Interviewer: The target is ubiquitin-related modifier 1 homolog from Heterotrichida. Its site combines exposed hydrophobic strand residues, an acidic stretch and neighbouring loops.

The target sequence is: MIQVFVDFSGGLEDLFGRQKELQLNIEEMSLRQLVFHLKDKHLQMKPELFVTGDGLRPGIIVLVNDTDWELIGKDLYQVQGQDRISFISTLHGG

The starting 81-residue minibinder is: QSKKRKLERLERFIDKVLEAIDRFDDNGDGDDARIVDRLFRVFERRFRRYAKELNPEEKKRLKKKFKKLKKKYEEFRRKKQ

Backbone model:
């Protein structure tokens, strides 16, 4: 089990019951697996606004320790203990 | 190839921030400004870290695009003060 911290902003927190931040104890997994873990275990409404088809909805920015996930392997990145993963939507105003 | 992918990913992130600025410039609020501020700081930090891994041509191209982003961000900040 590893401990990680997940935060949401840009309106995504509403999908997770107004939880701006989660502290999770999880098994070792990839970011892809974490996205689906969040969808299956913590998401409370409108799953199409978080995941579409085979992954995270386009338009959501993912940071791992303030690094864009696209720079470190995207959905294949292996989550590490004490990681902070941020999900940020920029579609709120549009 | 790895370096080319990093440049493209950095440019794509700039585009994400530019799109956020354009979207929030018309209808944004204080929370939107904090999101833009965070994204800009994240890119600025990443720019410094990854620019050293780029060749001179790639650095010049990224710097040009970052200059455009910085200009738009400064205009956004003036409007949202």
């Amino acid at each position: 089990m590893i401990q990680v911290f997940v935060d949401f902003s840009g309106g995504l927190e509403d999908l997770f019951g107004r939880q701006k931040e989660l502290q999770l104890n999880i098994e070792e997994m990839s970011l892809r697996q974490l996205v689906f873990h969040l969808k299956d275990k913590h998401l409370q409404m409108k799953p199409e606004l978080f995941v579409t088809g085979d992954g995270l909805r386009p338009g959501i920015i993912v940071l791992v320790n303030d690094t864009d996930w696209e720079l470190i392997g995207k959905d294949l990145y292996q989550v590490q203990g004490q990681d902070r993963i941020s999900f940020i939507s920029t579609l709120h105003g549009g | 190839q790895s370096k080319k992918r990093k440049l493209e990913r950095l440019e794509r992130f700039i585009d994400k921030v530019l799109e956020a600025i354009d979207r929030f410039d018309d209808n944004g609020d204080g929370d939107d400004a904090r999101i833009v501020d965070r994204l800009f700081r994240v890119f600025e930090r990443r720019f410094r870290r990854y620019a050293k891994e780029l060749n001179p041509e790639e650095k010049k191209r990224l710097k040009k695009k970052f200059k455009k982003l910085k200009k738009k961000y400064e205009e956004f900040r003036r409007k949202k003060q």

How do we judge mutations?

Designer: Every complex is modelled, so structures and outcomes are predictions, not measurements. Each candidate is compared with the current lead, which stays unless beaten. Mutations are always in the binder, and the residues they contact are the target's.

Interviewer: Arginine 12 to glycine removes a salt bridge to Glu70. Arginine 38 to lysine changes the partner of Asp7 and Asp66, and leucine 39 to isoleucine that of Ile61. Does this favour binding or disfavour it?

Designer: The prediction disfavours it. The pose shifts, and although isoleucine adds Ile88, neither glycine nor lysine keeps the bridges, probably the greater loss.

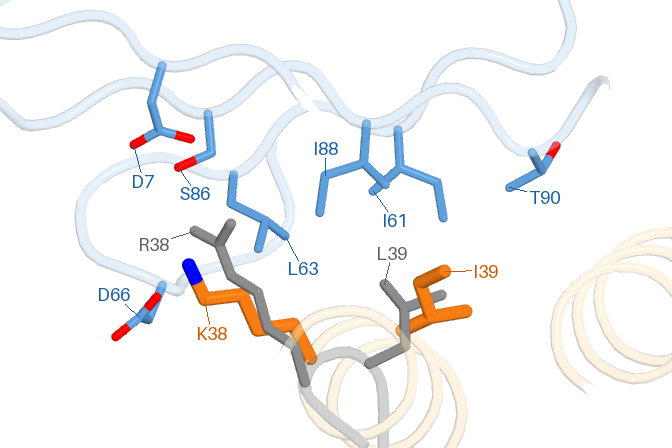
Arginine 38 to lysine and leucine 39 to isoleucine, old side chains gray and new orange, with target Asp7, Ile61, Asp66 and Ile88 in blue. Each close-up shows one of several predicted models, with close polar atoms joined by dashes; a bond that most other predictions lack is treated as absent in the text.

Interviewer: Would the binder hold more firmly with arginine 12 to asparagine at Glu70, alanine 20 to valine against Thr90, and isoleucine 35 to valine, where it grazes Ile88?

Designer: No, less firmly, as modelled. The valines keep similar contacts, while asparagine loses Glu70, so the missing charge pair may be responsible.

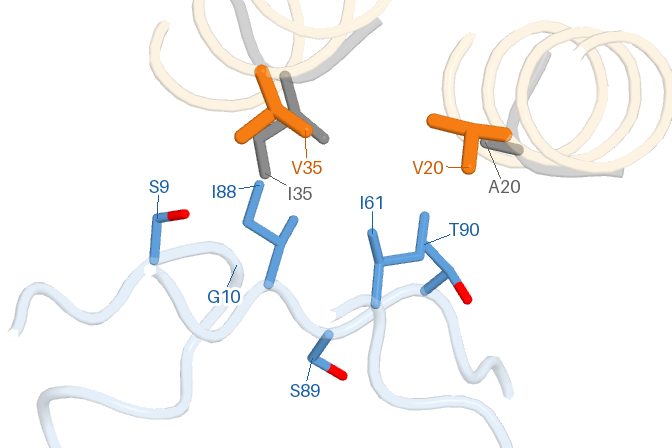
Isoleucine 35 to valine and alanine 20 to valine, near target Ile88 and Thr90.

Interviewer: Consider aspartate 32 to asparagine near His92, arginine 38 to glutamine at Asp7 and Asp66, and arginine 46 to lysine, replacing a hydrogen bond to Asp66's backbone. Do they raise, lower or preserve binding?

Designer: They lower predicted binding. Asparagine hydrogen-bonds to His92 and lysine to Thr67, but that apparently cannot repay the salt bridges neutral glutamine gives up.

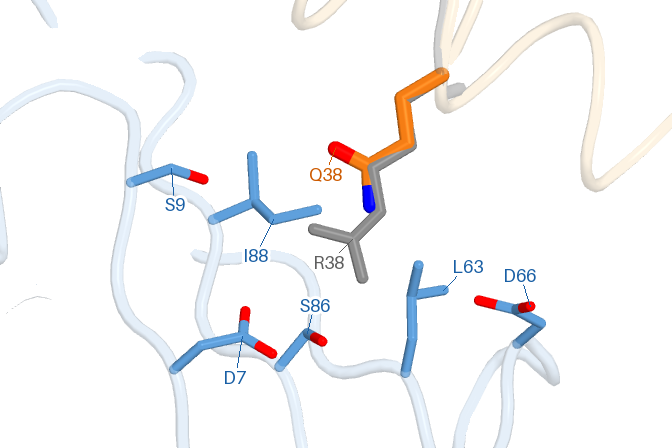
Arginine 38 to glutamine, with target Asp7, Asp66 and Ser86.

Interviewer: Binder Arg9 rests on Glu70 and Leu71, and Lys16 pairs with Asp68 and Glu70. Do arginine 9 to glycine, lysine 16 to glutamate and, at Asp7 and Asp66, arginine 38 to lysine make binding less effective?

Designer: Yes, less effective in the model. The pose moves and all those contacts disappear. Glutamate is probably repelled by the acidic stretch, and glycine may loosen the first helix.

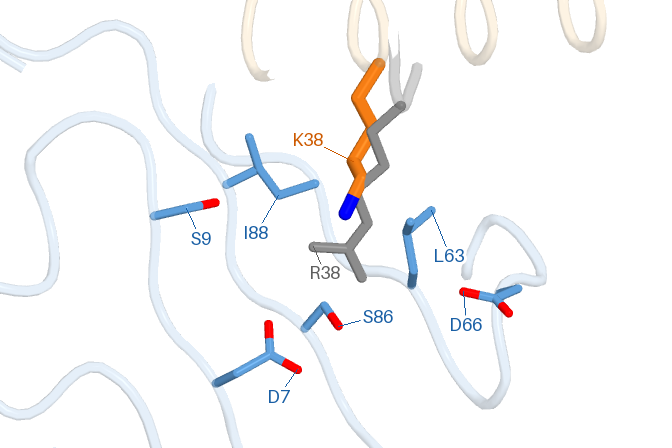
Arginine 38 to lysine, with target Asp7, Asp66 and Ile88.

Interviewer: Take leucine 10 to glutamate against Leu71, phenylalanine 24 to histidine near Thr90, and leucine 39 to valine against Ile61. Weaker than the current lead, or stronger?

Designer: Much weaker, by prediction. No reliable pose emerges, so contacts cannot explain it, though charging one hydrophobic contact and shortening another could undermine packing.

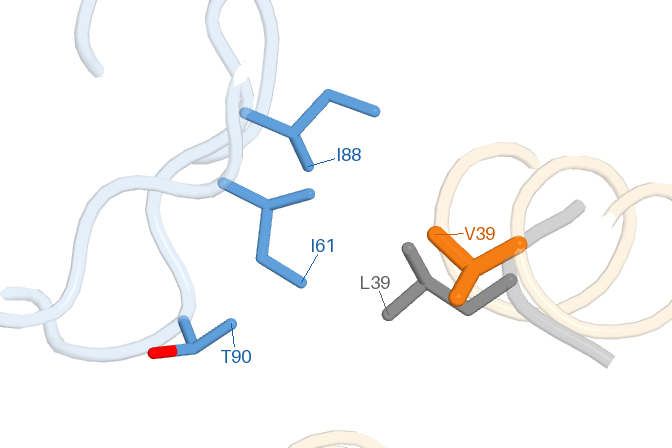
Leucine 39 to valine, with target Ile61, Ile88 and Thr90.

Interviewer: Binder Lys16 bridges Asp68 and Glu70, Arg23 bonds to Thr90's backbone, and Phe24 brushes Thr90. How would lysine 16 to asparagine, arginine 23 to phenylalanine and phenylalanine 24 to tyrosine change the interaction?

Designer: They are expected to weaken it. The new phenylalanine meets His92 in a shifted pose, but binder positions 12 and 16 both lose their salt bridges, a plausible cause.

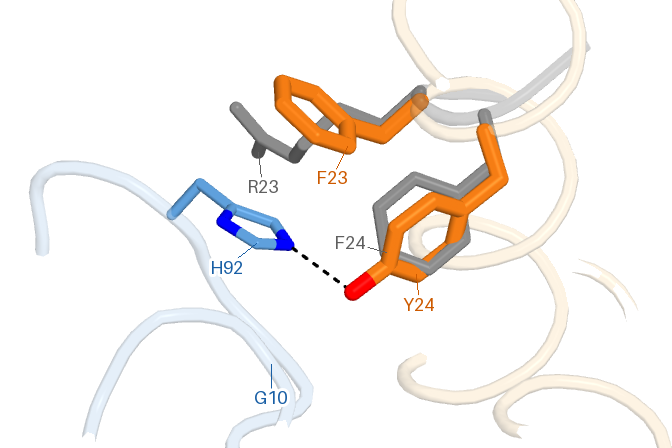
Arginine 23 to phenylalanine and phenylalanine 24 to tyrosine near target Gly10 and His92, with the old binder overlaid on the new pose.

Interviewer: Is binding favoured by phenylalanine 24 to asparagine near Thr90, aspartate 32 to glutamine near His92, and tyrosine 50 to tryptophan against Leu71?

Designer: It is predicted to be disfavoured. Tryptophan still covers Leu71 and only glancing contacts change, so the cause is unclear.

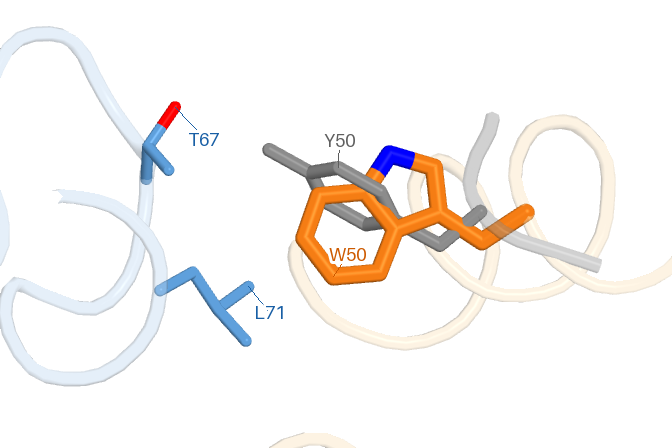
Tyrosine 50 to tryptophan, with target Thr67 and Leu71.

Interviewer: Would the hold be firmer with leucine 39 to phenylalanine on Ile61, valine 42 to alanine on Leu63 and Asp66, and arginine 49 to lysine, which lacks a steady partner?

Designer: No, the computed hold is far looser, with no dependable pose. Enlarging one side chain and shrinking its neighbour may spoil the second helix's fit against the strands.

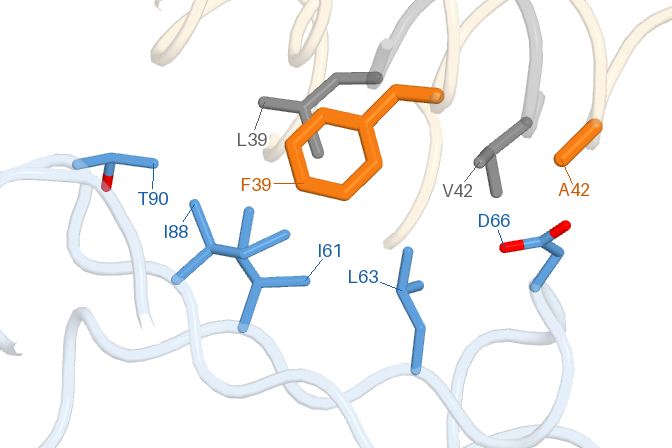
Leucine 39 to phenylalanine and valine 42 to alanine, with target Ile61, Leu63 and Asp66.

Interviewer: Consider lysine 6 to serine near Leu71, phenylalanine 13 to aspartate against Asp68, and arginine 38 to leucine at Asp7 and Asp66. Does binding rise, fall or hold?

Designer: Predicted binding falls sharply. Without a trustworthy pose, I can only infer that aspartate repels Asp68 while leucine leaves two acids unpaired.

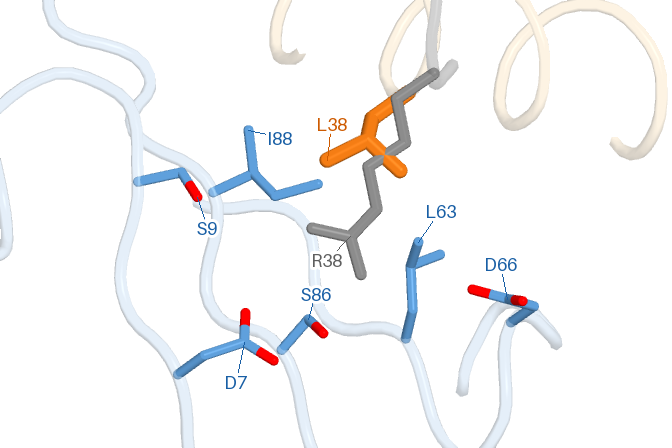
Arginine 38 to leucine, with target Asp7, Asp66 and Ser86.

Interviewer: Do arginine 9 to asparagine at Glu70 and Leu71, leucine 10 to serine at Leu71, and phenylalanine 13 to tryptophan at Asp68 render the binder less effective?

Designer: Yes, according to the prediction. Tryptophan adds Ile61 and Leu63, but asparagine loses Glu70 and serine loses Leu71. Thinner coverage of that target helix may outweigh the gain.

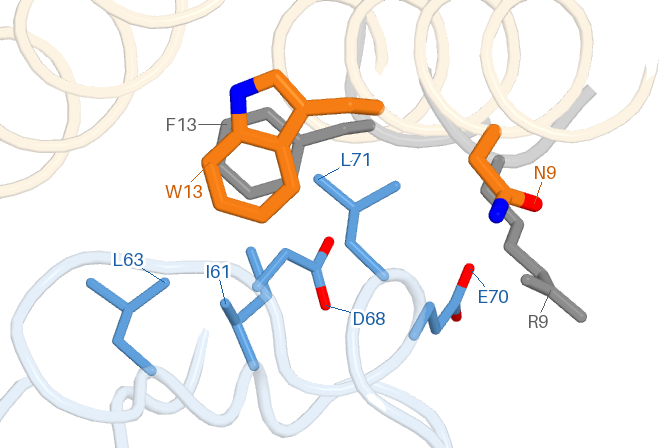
Phenylalanine 13 to tryptophan and arginine 9 to asparagine, with target Ile61, Leu63, Glu70 and Leu71.

Interviewer: Arginine 9 to isoleucine and arginine 23 to asparagine replace residues bonded to the backbones of Glu70 and Thr90, respectively. Add phenylalanine 24 to tyrosine near Thr90. Weaker or stronger?

Designer: Stronger, the model suggests, and this candidate becomes the current lead. Isoleucine lies against Glu70 and Leu71, where a hydrophobic side chain plausibly suits. Asparagine only skims the loop and tyrosine has no steady partner, while binder Asp32 gains His92 and Ile35 gains Ile88. No single mutation can be credited.

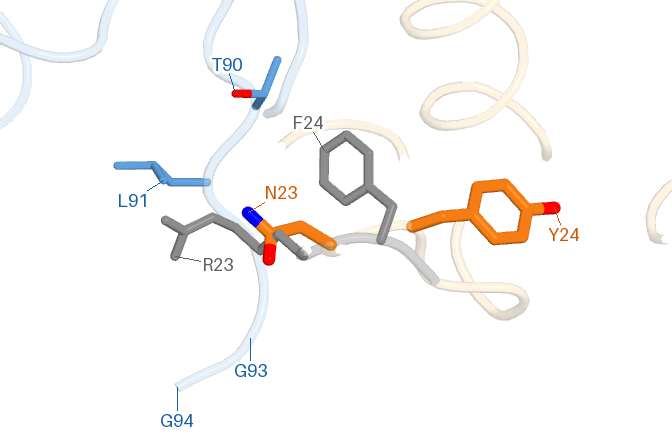
Arginine 23 to asparagine and phenylalanine 24 to tyrosine, near target Thr90 and Leu91.

Interviewer: How would the interaction change with isoleucine 9 to glutamate at Glu70 and Leu71, phenylalanine 13 to tyrosine at Leu63 and Asp68, and arginine 38 to lysine at Asp7 and Asp66?

Designer: It would weaken greatly, as computed. Glutamate sits against Glu70, tyrosine loses Leu63, and lysine again misses both bridges. Positive charge alone seems unable to replace arginine's reach and forked hydrogen-bonding tip.

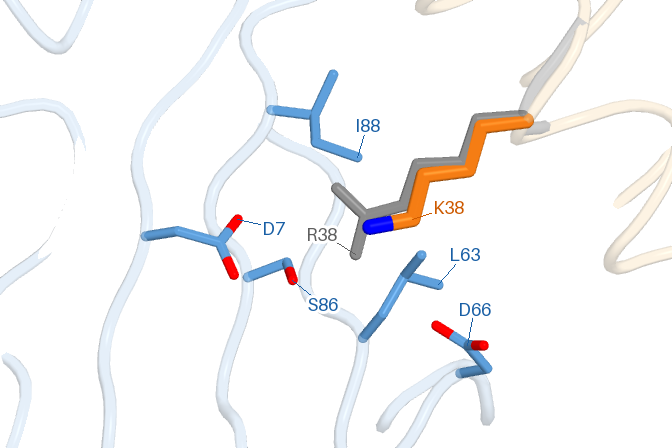
Arginine 38 to lysine, with target Asp7, Leu63, Asp66 and Ser86.

Interviewer: Glutamate 19 to leucine and glycine 30 to proline alter positions without steady contacts. Arginine 46 to threonine replaces a residue bonded to the backbones of Asn65 and Asp66. Do they favour binding or disfavour it?

Designer: They strongly favour predicted binding, and all three join the current lead. Leucine grazes Thr90 and Leu91, threonine grazes Asp66 and Leu71, and binder Val42 settles onto Leu63 as Leu10 leaves Leu71. Those contacts hardly explain so large a gain. Proline has no steady partner but might stiffen the start of the second helix.

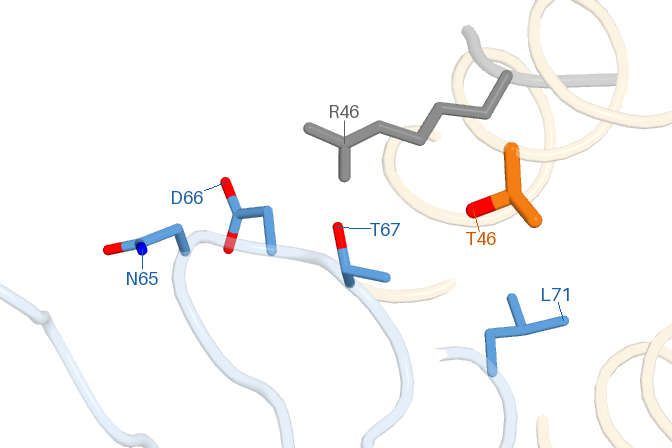
Arginine 46 to threonine, with target Asn65, Asp66 and Leu71.

Interviewer: Would it hold more firmly with arginine 49 to glutamate, which brushes Thr67, plus aspartate 26 to asparagine and lysine 79 to arginine, both without lasting contacts?

Designer: No, about as firmly in the model, so the current lead stays. Binder Arg45 gains a bond to Asp66's backbone, but none of the new residues engages the target, which may explain the indifference.

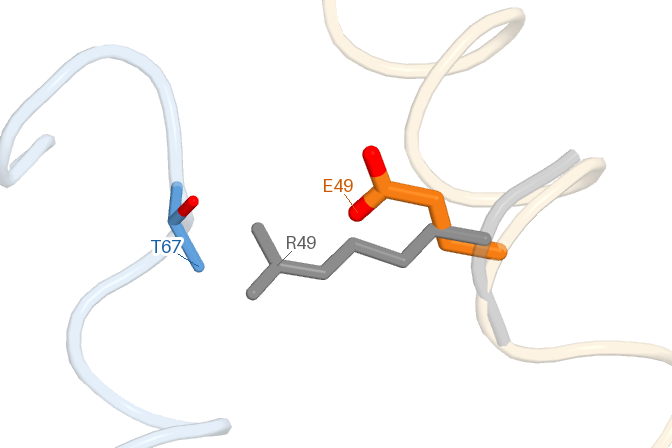
Arginine 49 to glutamate, with target Thr67.

Interviewer: Consider asparagine 23 to histidine at Thr90's backbone, isoleucine 35 to phenylalanine on Ser9 and Ile88, and arginine 49 to methionine near Thr67. Is binding raised, lowered or preserved?

Designer: Greatly lowered, by prediction. Histidine trades the Thr90 bond for contact with His92, phenylalanine reaches Thr90, and binder Ala20 loses it. The larger ring may crowd that loop.

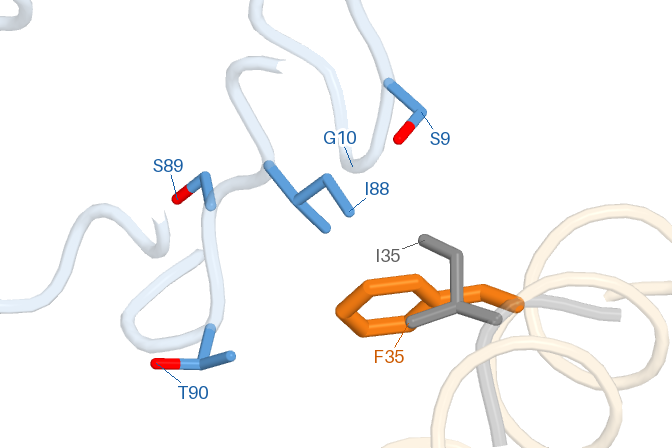
Isoleucine 35 to phenylalanine, with target Ser9, Ile88 and Thr90.

Interviewer: Is the binder less effective with isoleucine 9 to leucine at Glu70 and Leu71, phenylalanine 13 to valine at Leu63 and Asp68, and leucine 19 to methionine near Thr90 and Leu91?

Designer: Yes, it is expected to be far less effective. Leucine keeps both partners, but methionine leaves the loop and valine falls short of Leu63, possibly leaving a gap.

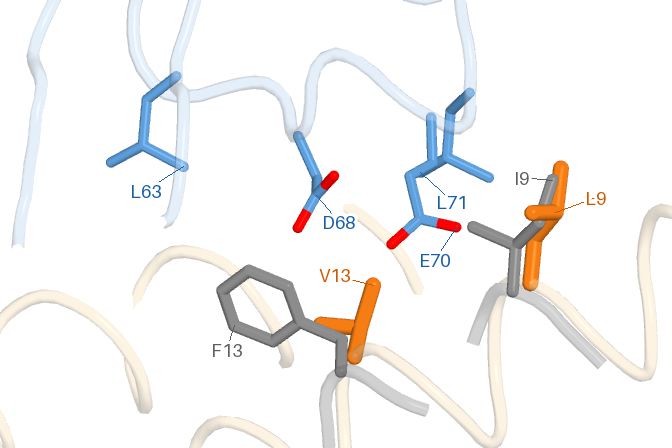
Isoleucine 9 to leucine and phenylalanine 13 to valine, with target Leu63, Asp68, Glu70 and Leu71.

Interviewer: Which design is best overall?

Designer: The current lead, carrying Ile9, Leu19, Asn23, Tyr24, Pro30 and Thr46. It is predicted to bind far better than the start, with a confidently modelled interface.

Its sequence is: QSKKRKLEILERFIDKVLLAIDNYDDNGDPDDARIVDRLFRVFERTFRRYAKELNPEEKKRLKKKFKKLKKKYEEFRRKKQ

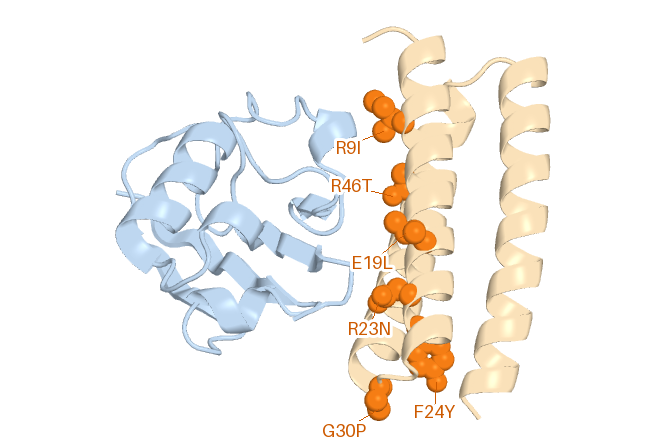
The final complex, target pale blue and binder pale orange, with side chains that differ from the start as orange spheres.

Interviewer: What does this target want from a binder?

Designer: The predictions favour positive charges around closely fitted hydrophobic packing. Binder Arg38 pairs with Asp7 and Asp66, Arg45 with Asp66, Lys16 with Asp68 and Glu70, and Arg12 with Glu70. The binder's aromatic Phe13 and aliphatic Ile35, Leu39 and Val42 cover target Ile61, Leu63 and Ile88. At the edges, binder Ile9 and Tyr50 meet Leu71, while small Ala20 and polar Asn23 meet Thr90.

Since mutations come in groups, individual lessons are inferences. Still, the predictions argue against replacing binder Arg38, even with lysine, putting acids opposite the acidic stretch, or resizing the side chains over the strands.